The starting design was a 90-residue minibinder modelled against a DNA repair protein from Bacteroidota. All structures and binding outcomes described here were computed, and none was measured.

Target sequence: METLQIQNDLLNISEIKISYQPKFKASERPQISCSKQGYEIMKAYWNVDTIAFQEEFKILLLNRNNRLLGVYHVGTGGMSGVVVDAKLVFCAALKAAASSIMLFHNHPSGNLKPSTADIQITNRLVQIGKFMDMPILDHIIITPDDGYYSFADEGLI

Starting binder: DEEFEIVLTAREFFKELLKLAKRMVRRIKKFFEKNGNTEALDRLKALVDELSGSDEFDYDQFYELLDIMDKVLDAAFALIQAEKAKDKKQ

Modelled complex:
Amino acid sequence: METLQIQNDLLNISEIKISYQPKFKASERPQISCSKQGYEIMKAYWNVDTIAFQEEFKILLLNRNNRLLGVYHVGTGGMSGVVVDAKLVFCAALKAAASSIMLFHNHPSGNLKPSTADIQITNRLVQIGKFMDMPILDHIIITPDDGYYSFADEGLI
Amino acid sequence: DEEFEIVLTAREFFKELLKLAKRMVRRIKKFFEKNGNTEALDRLKALVDELSGSDEFDYDQFYELLDIMDKVLDAAFALIQAEKAKDKKQ
Repeated sequence: METLQIQNDLLNISEIKISYQPKFKASERPQISCSKQGYEIMKAYWNVDTIAFQEEFKILLLNRNNRLLGVYHVGTGGMSGVVVDAKLVFCAALKAAASSIMLFHNHPSGNLKPSTADIQITNRLVQIGKFMDMPILDHIIITPDDGYYSFADEGLI
Repeated sequence: DEEFEIVLTAREFFKELLKLAKRMVRRIKKFFEKNGNTEALDRLKALVDELSGSDEFDYDQFYELLDIMDKVLDAAFALIQAEKAKDKKQ
């Protein structure tokens, strides 16, 4: 078998890992009704050892009642930021039987303002979500400090 | 401490990718037909049909599927932006 050693990190994968939150009873799954609730869940989950060092892109996978199904770590950034592959996002959503998705990434610097690249990838994922009938409900930027930026709250979604 | 993980081998991921590709073909077919440019979608559909008839895993076909899926998504996005521009001018 030939190796997947191509410059694209996606194509180097021999295994794909999708992590769920610890299994809950269905009635006990957290329900996410607003951006703040999604932020609180993901900030508590986020690795305290990496949040200040590198950009990471993660998603929350939700059922049709907006209850949490799982968390997927989509990618880790290098010196120029994180590269997000929509195919990974929506494959994870299909595998989890998710109805909707919330996007998250961190700014190690503490700057909450989205970059132009952040806006562009968000717009692309929103459109693909509309096509696939797996809508993107929000994109939330977090930092090592308290607080967040929500694309939905700011009217960009 | 108990975590529930889904871990996919490359083969299992290829199967999920194929499911996503089938959904793409089904969900956006009429949009592409309405706009008169179905070349990328036709290529994707042909590859999906070929791969659905086989359980063999082939890295070259896997890379081809990834590439064609990206081309379909790019074409769809471009068509949506063009359609929005037409609506605003009317």

The binder's N-terminal loop lay along target S14 to Y20, held by backbone hydrogen bonds. Its first helix covered target K87, F90, C91, L94, F131 and M132, while its third helix formed salt bridges with target K87 and R124. Each mutant was built on and compared with the best design so far, called the baseline.

The first mutant was L8->N + L17->F. Binder L8 had shared a backbone hydrogen bond with target I16 and rested against I16 and K95, while binder L17 had touched target K87 and C91. Following these changes, the predicted complex was far less stable. The binder shifted, its N8 found no lasting partner, and its F17 met target C91 and L94. Losing a nonpolar anchor probably loosened the loop, though the bulkier F17 may have contributed.

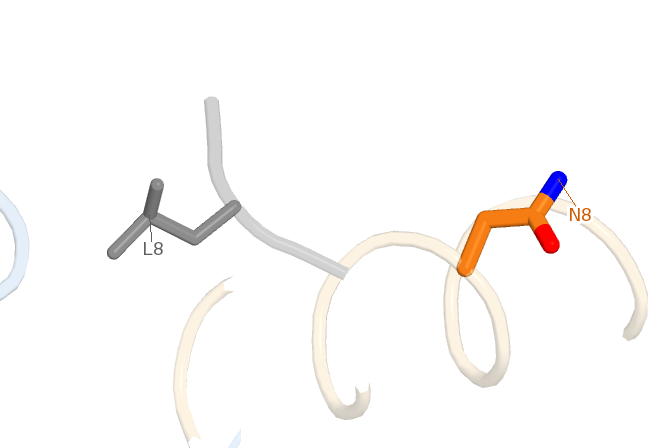
Binder L8->N, with the old binder laid onto the new pose, the old side chain gray and the new one orange; target residues, blue elsewhere, are too distant to be drawn. The close-ups each come from a single predicted structure, whose polar contacts are dashed; the text goes by what most predictions agree on, which may be fewer bonds.

In L8->D + M24->Y + L66->T, the same loop residue changed along with residues that had touched target M132 and K87, respectively. Against the baseline, this mutant was predicted to lose heavily on binding. Binder Y24 and T66 kept those partners, but D8 came away from the target and the pose moved. This again suggested that a small polar group suited position 8 poorly.

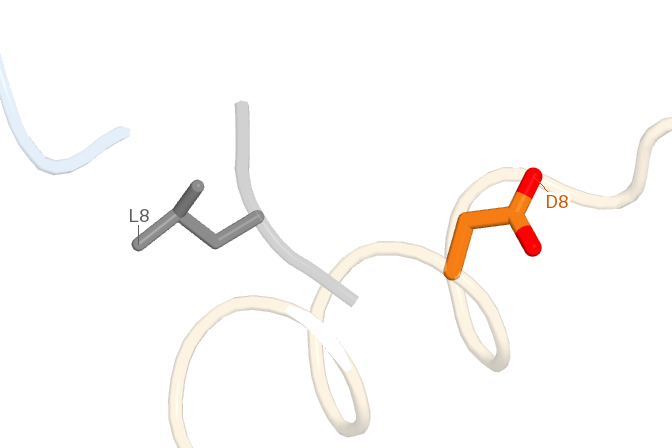
Binder L8->D, with the old binder laid onto the new pose and no target residue near enough to draw.

L20->Y + D74->H replaced a leucine nestled among target K87, F90, C91, L94 and M132, and an aspartate paired with target R124. The model estimated that binding was greatly diminished. It could not place the binder reliably, so no new contacts could be read. Tyrosine may have been too large for the leucine's niche, and removing the salt bridge may have added to the cost.

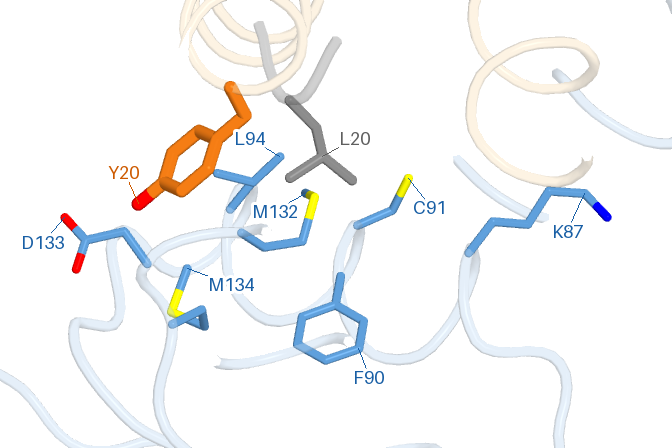
Binder L20->Y among target K87, F90, C91, L94 and M132.

F4->H + F13->L altered a phenylalanine that had lain against target Y20 and another that had touched target I16, L88 and C91. With the binder so modified, its predicted affinity rose, and this mutant became the baseline. Binder H4 kept the backbone hydrogen bond to target Y20 and reached K23, while binder L13 still touched target I16 and L88. A smaller nonpolar residue may have fitted better at 13, but the contacts gave no clear explanation.

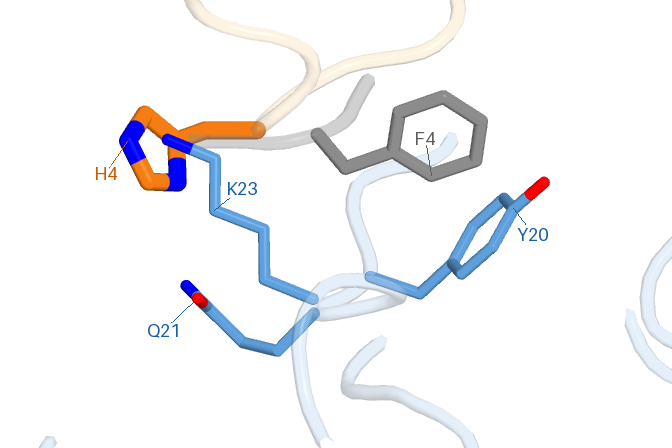
Binder F4->H beside target Y20, Q21 and K23.

Next came L20->Q + M24->Y. In the baseline, binder L20 had touched target K87, F90 and L94, and binder M24 had touched target M132. The modelled complex was much less stable after these changes, and no dependable pose emerged. Glutamine is close to leucine in size, so its polarity was a plausible problem on this greasy surface, although Y24 could not be cleared of blame.

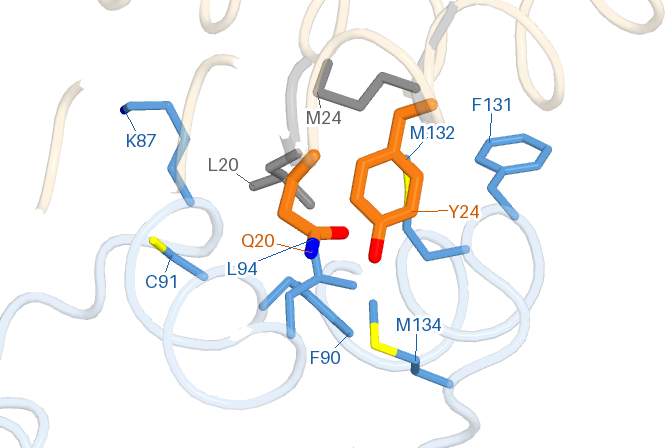
Binder L20->Q + M24->Y, laid onto the earlier pose, near target K87, F90, C91, L94, F131 and M132.

In L8->F + A76->L + F77->Y, the old leucine had retained only its backbone bond to target I16, the alanine had touched target F131, and the phenylalanine had touched target R124 and Q127. This mutant beat the baseline on predicted binding, and all three changes were carried forward. Binder F8 added packing against target I16 and K95, binder L76 stayed on target F131, and binder Y77 extended to target N123. Larger side chains probably filled the interface more fully, but no single change could be credited.

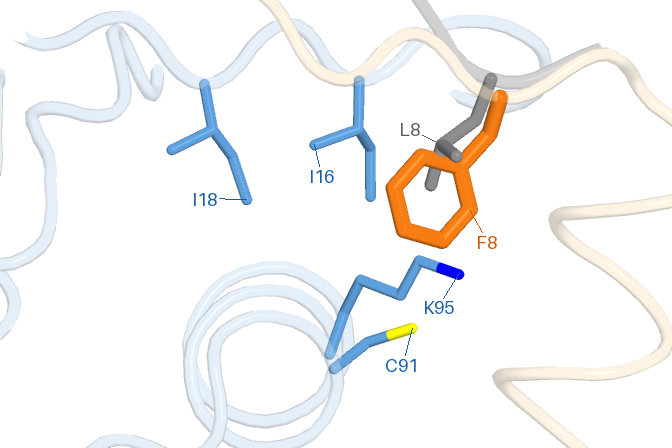
Binder L8->F with target I16, I18, C91 and K95.

E2->D + R27->K changed a glutamate with no regular partner and an arginine that had leaned on target F131 and hydrogen-bonded to its backbone. By the model's estimate, binding hardly changed, so the baseline stayed. Binder D2 formed a salt bridge with target K23, and binder K27 formed one with target D133. These charge pairs may simply have offset the arginine's lost contacts.

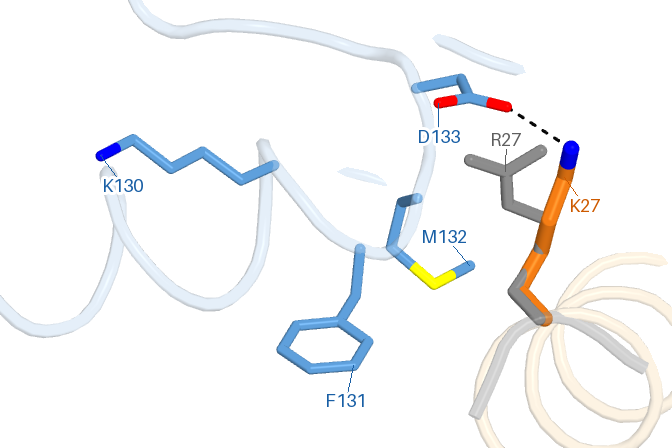
Binder R27->K near target K130, F131, M132 and D133.

E2->R + L20->Y + D70->A involved the same free glutamate, the leucine seated among target K87, F90, C91 and L94, and an aspartate that had paired with target K87 near the like-charged D85. Computed affinity fell sharply, and the binder's placement became uncertain. Crowding by Y20 was again a reasonable suspect, though the accompanying charge changes prevented a firm assignment.

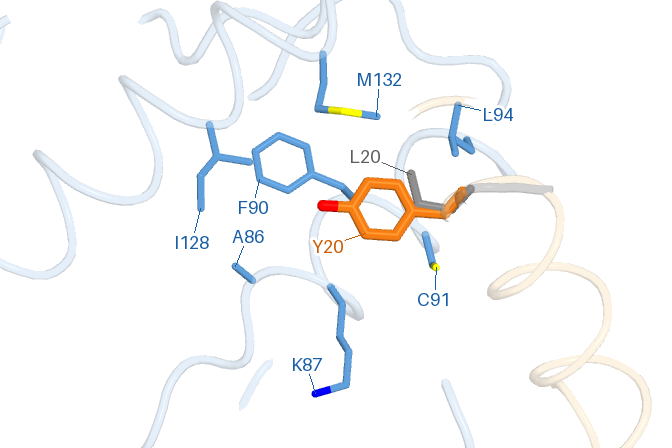
Binder L20->Y surrounded by target A86, K87, F90, C91, L94, I128 and M132.

E2->D + Y63->E + I80->D shortened the free glutamate and put acids where the binder had touched target L10, through Y63, and target Q127 and F131, through I80. The predicted complex was about equally stable, and the changes were not kept. Binder D2 stayed unengaged, binder E63 met target L11, and binder D80 held target Q127 but lost F131. These positions probably lay close enough to solvent to tolerate charge.

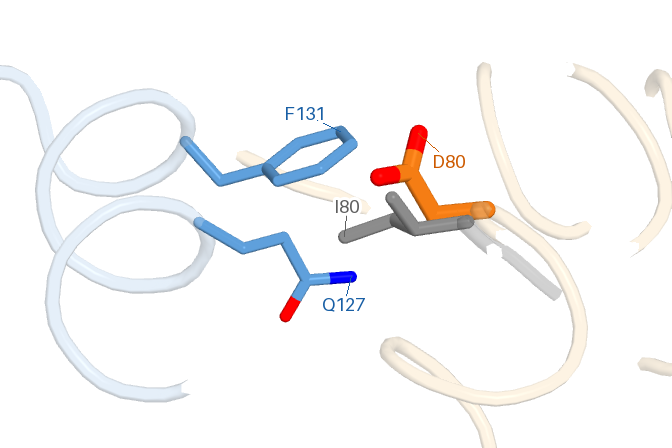
Binder I80->D beside target Q127 and F131.

H4->F + Y77->D replaced a histidine lying on target Y20 and P22 and a tyrosine spanning target N123, R124 and Q127. In the prediction, this mutant roughly tied with the baseline on binding and was set aside. Binder F4 reproduced the histidine's contacts, whereas D77 only grazed target R124. Unless the two effects cancelled, neither histidine at 4 nor a ring at 77 seemed essential.

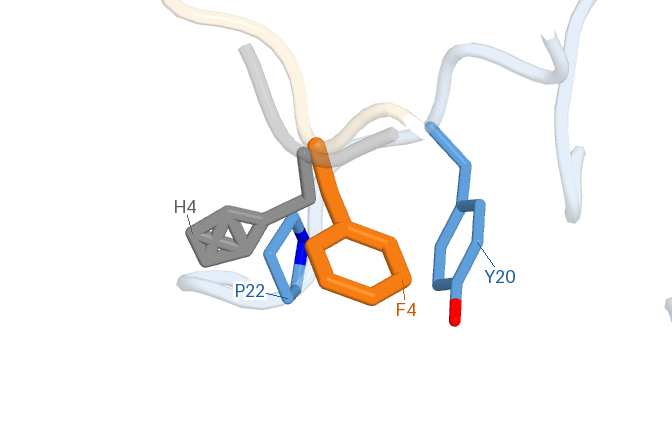
Binder H4->F against target Y20 and P22.

In F8->M + R23->E + F31->N, the old residues had engaged target I16 and K95, target M134 and the M132 backbone, and target F131, respectively. The model estimated a large drop in binding. Binder M8 and N31 kept their partners, but E23 touched target M132 without the hydrogen bond, and binder R27 lost its bond to target F131. Glutamate cannot donate to a backbone carbonyl and may have been repelled by target D133, though removing two aromatic rings could also have mattered.

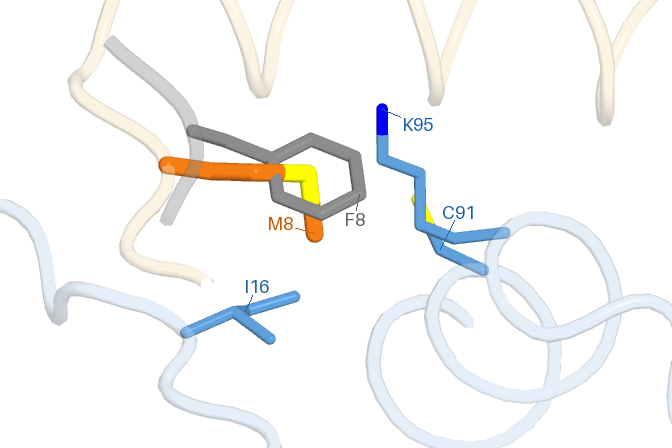
Binder F8->M with target I16, C91 and K95.

E16->V + L18->R changed a glutamate salt-bridged to target K95 and a leucine with no persistent target contact. The binder's expected affinity held about steady, leaving the baseline in place. Binder V16 rested on target C91, and binder R18 remained unengaged. New nonpolar contact may have made up for a salt bridge of modest value.

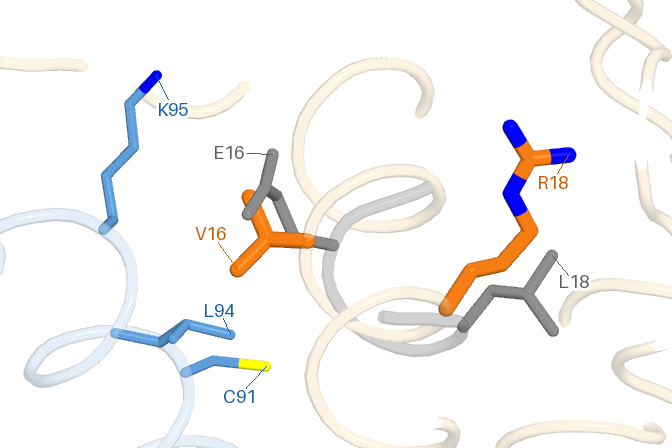
Binder E16->V + L18->R, with target C91, L94 and K95.

E5->D + L66->Y + D70->E altered a glutamate paired with target K17 and two residues that had pressed against target K87. Afterwards the modelled complex was about as stable as before, and the baseline was retained. Binder D5 kept its salt bridge, Y66 hydrogen-bonded to target D85, and binder E70 paired with target K87 and R124. Binder E16, however, lost its bridge to target K95, so gains and losses may have balanced.

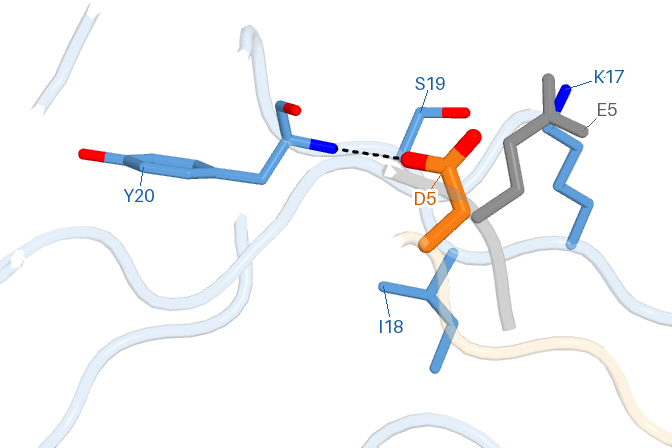
Binder E5->D alongside target K17, I18, S19 and Y20.

E2->D + H4->L + L66->Q changed the free glutamate, the histidine on target Y20 and P22, and the leucine on target K87. Against the baseline, it won on predicted binding and was carried forward. Binder D2 remained free and Q66 still touched target K87, but the pose shifted. The loop gave up contacts with target E15, K17 and I18, and binder L4 and I6 now formed backbone hydrogen bonds with target V71. Binder I6 also reached target L61, and binder E5 bonded to target Y45. Pairing with this strand plausibly explained the gain, though which change prompted it was not established.

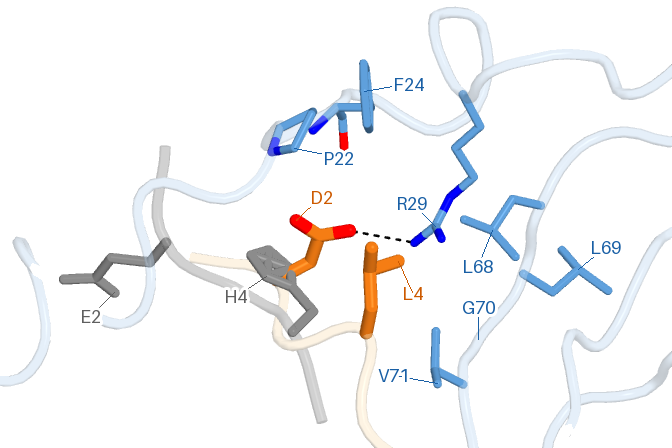
Binder H4->L + E2->D, with the old binder laid onto the new pose, near target P22, F24, R29, L68, L69, G70 and V71.

In E5->F + V7->G + Y77->F, the glutamate had bonded to target Y45, the valine had brushed target K95, and the tyrosine had lain on target R124 and Q127. The model estimated essentially unchanged binding, so the changes were not adopted. Binder F5 settled against target P22, Y45 and V71, the backbone of binder G7 bonded to target K95, and binder F77 added target N123. Binder I6 lost touch with target L61 and K95, perhaps cancelling those gains.

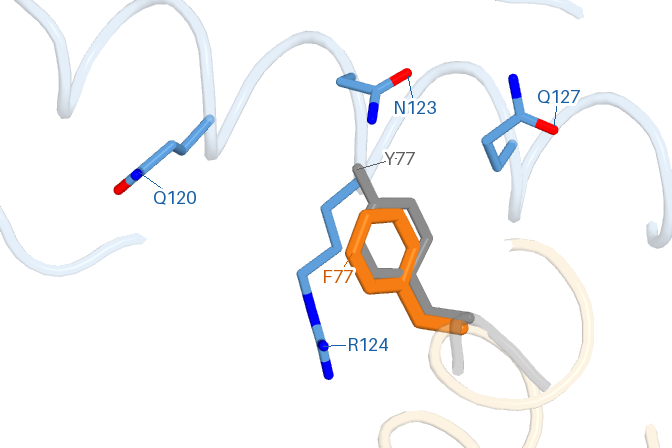
Binder Y77->F near target Q120, N123, R124 and Q127.

The best design overall carried E2->D + F4->L + L8->F + F13->L + L66->Q + A76->L + F77->Y relative to the start. It was predicted to bind far better than the starting design, with a confidently modelled interface.

Final binder: DDELEIVFTARELFKELLKLAKRMVRRIKKFFEKNGNTEALDRLKALVDELSGSDEFDYDQFYELQDIMDKVLDALYALIQAEKAKDKKQ

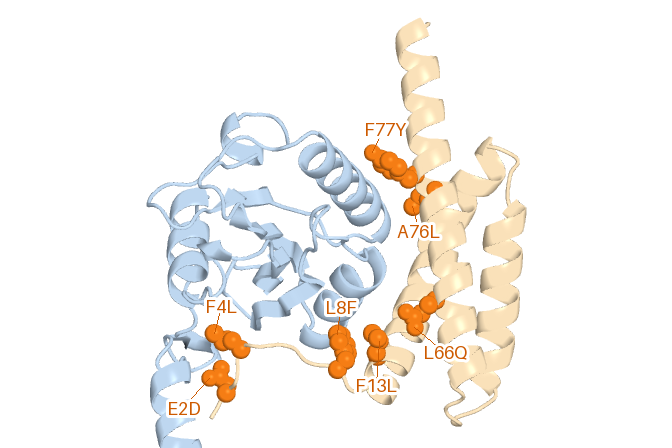
The whole final complex, with the target pale blue, the binder pale orange and side chains that differ from the start as orange spheres.

For this target, the predictions favored a nonpolar binder face over target K87 to K95, centered on binder L20 and supported by L13, L17 and a large hydrophobic residue at 8. They also favored a loop whose backbone could pair with the target, in the best design through binder L4 and I6 at target V71. Around target F131 and M132, the preferred designs had nonpolar residues at binder 24, 28, 31 and 76 and arginines at 23 and 27, with lysine tolerated at 27. Acids at binder 70 and 74 faced target K87 and R124, while binder positions 2, 16, 63, 66, 77 and 80 appeared more forgiving.

The predictions argued against asparagine or aspartate at binder 8 and tyrosine or glutamine at 20, and more tentatively against tyrosine at 24 or an acid at 23. Each was tested only alongside other changes, so these cautions remain inferences.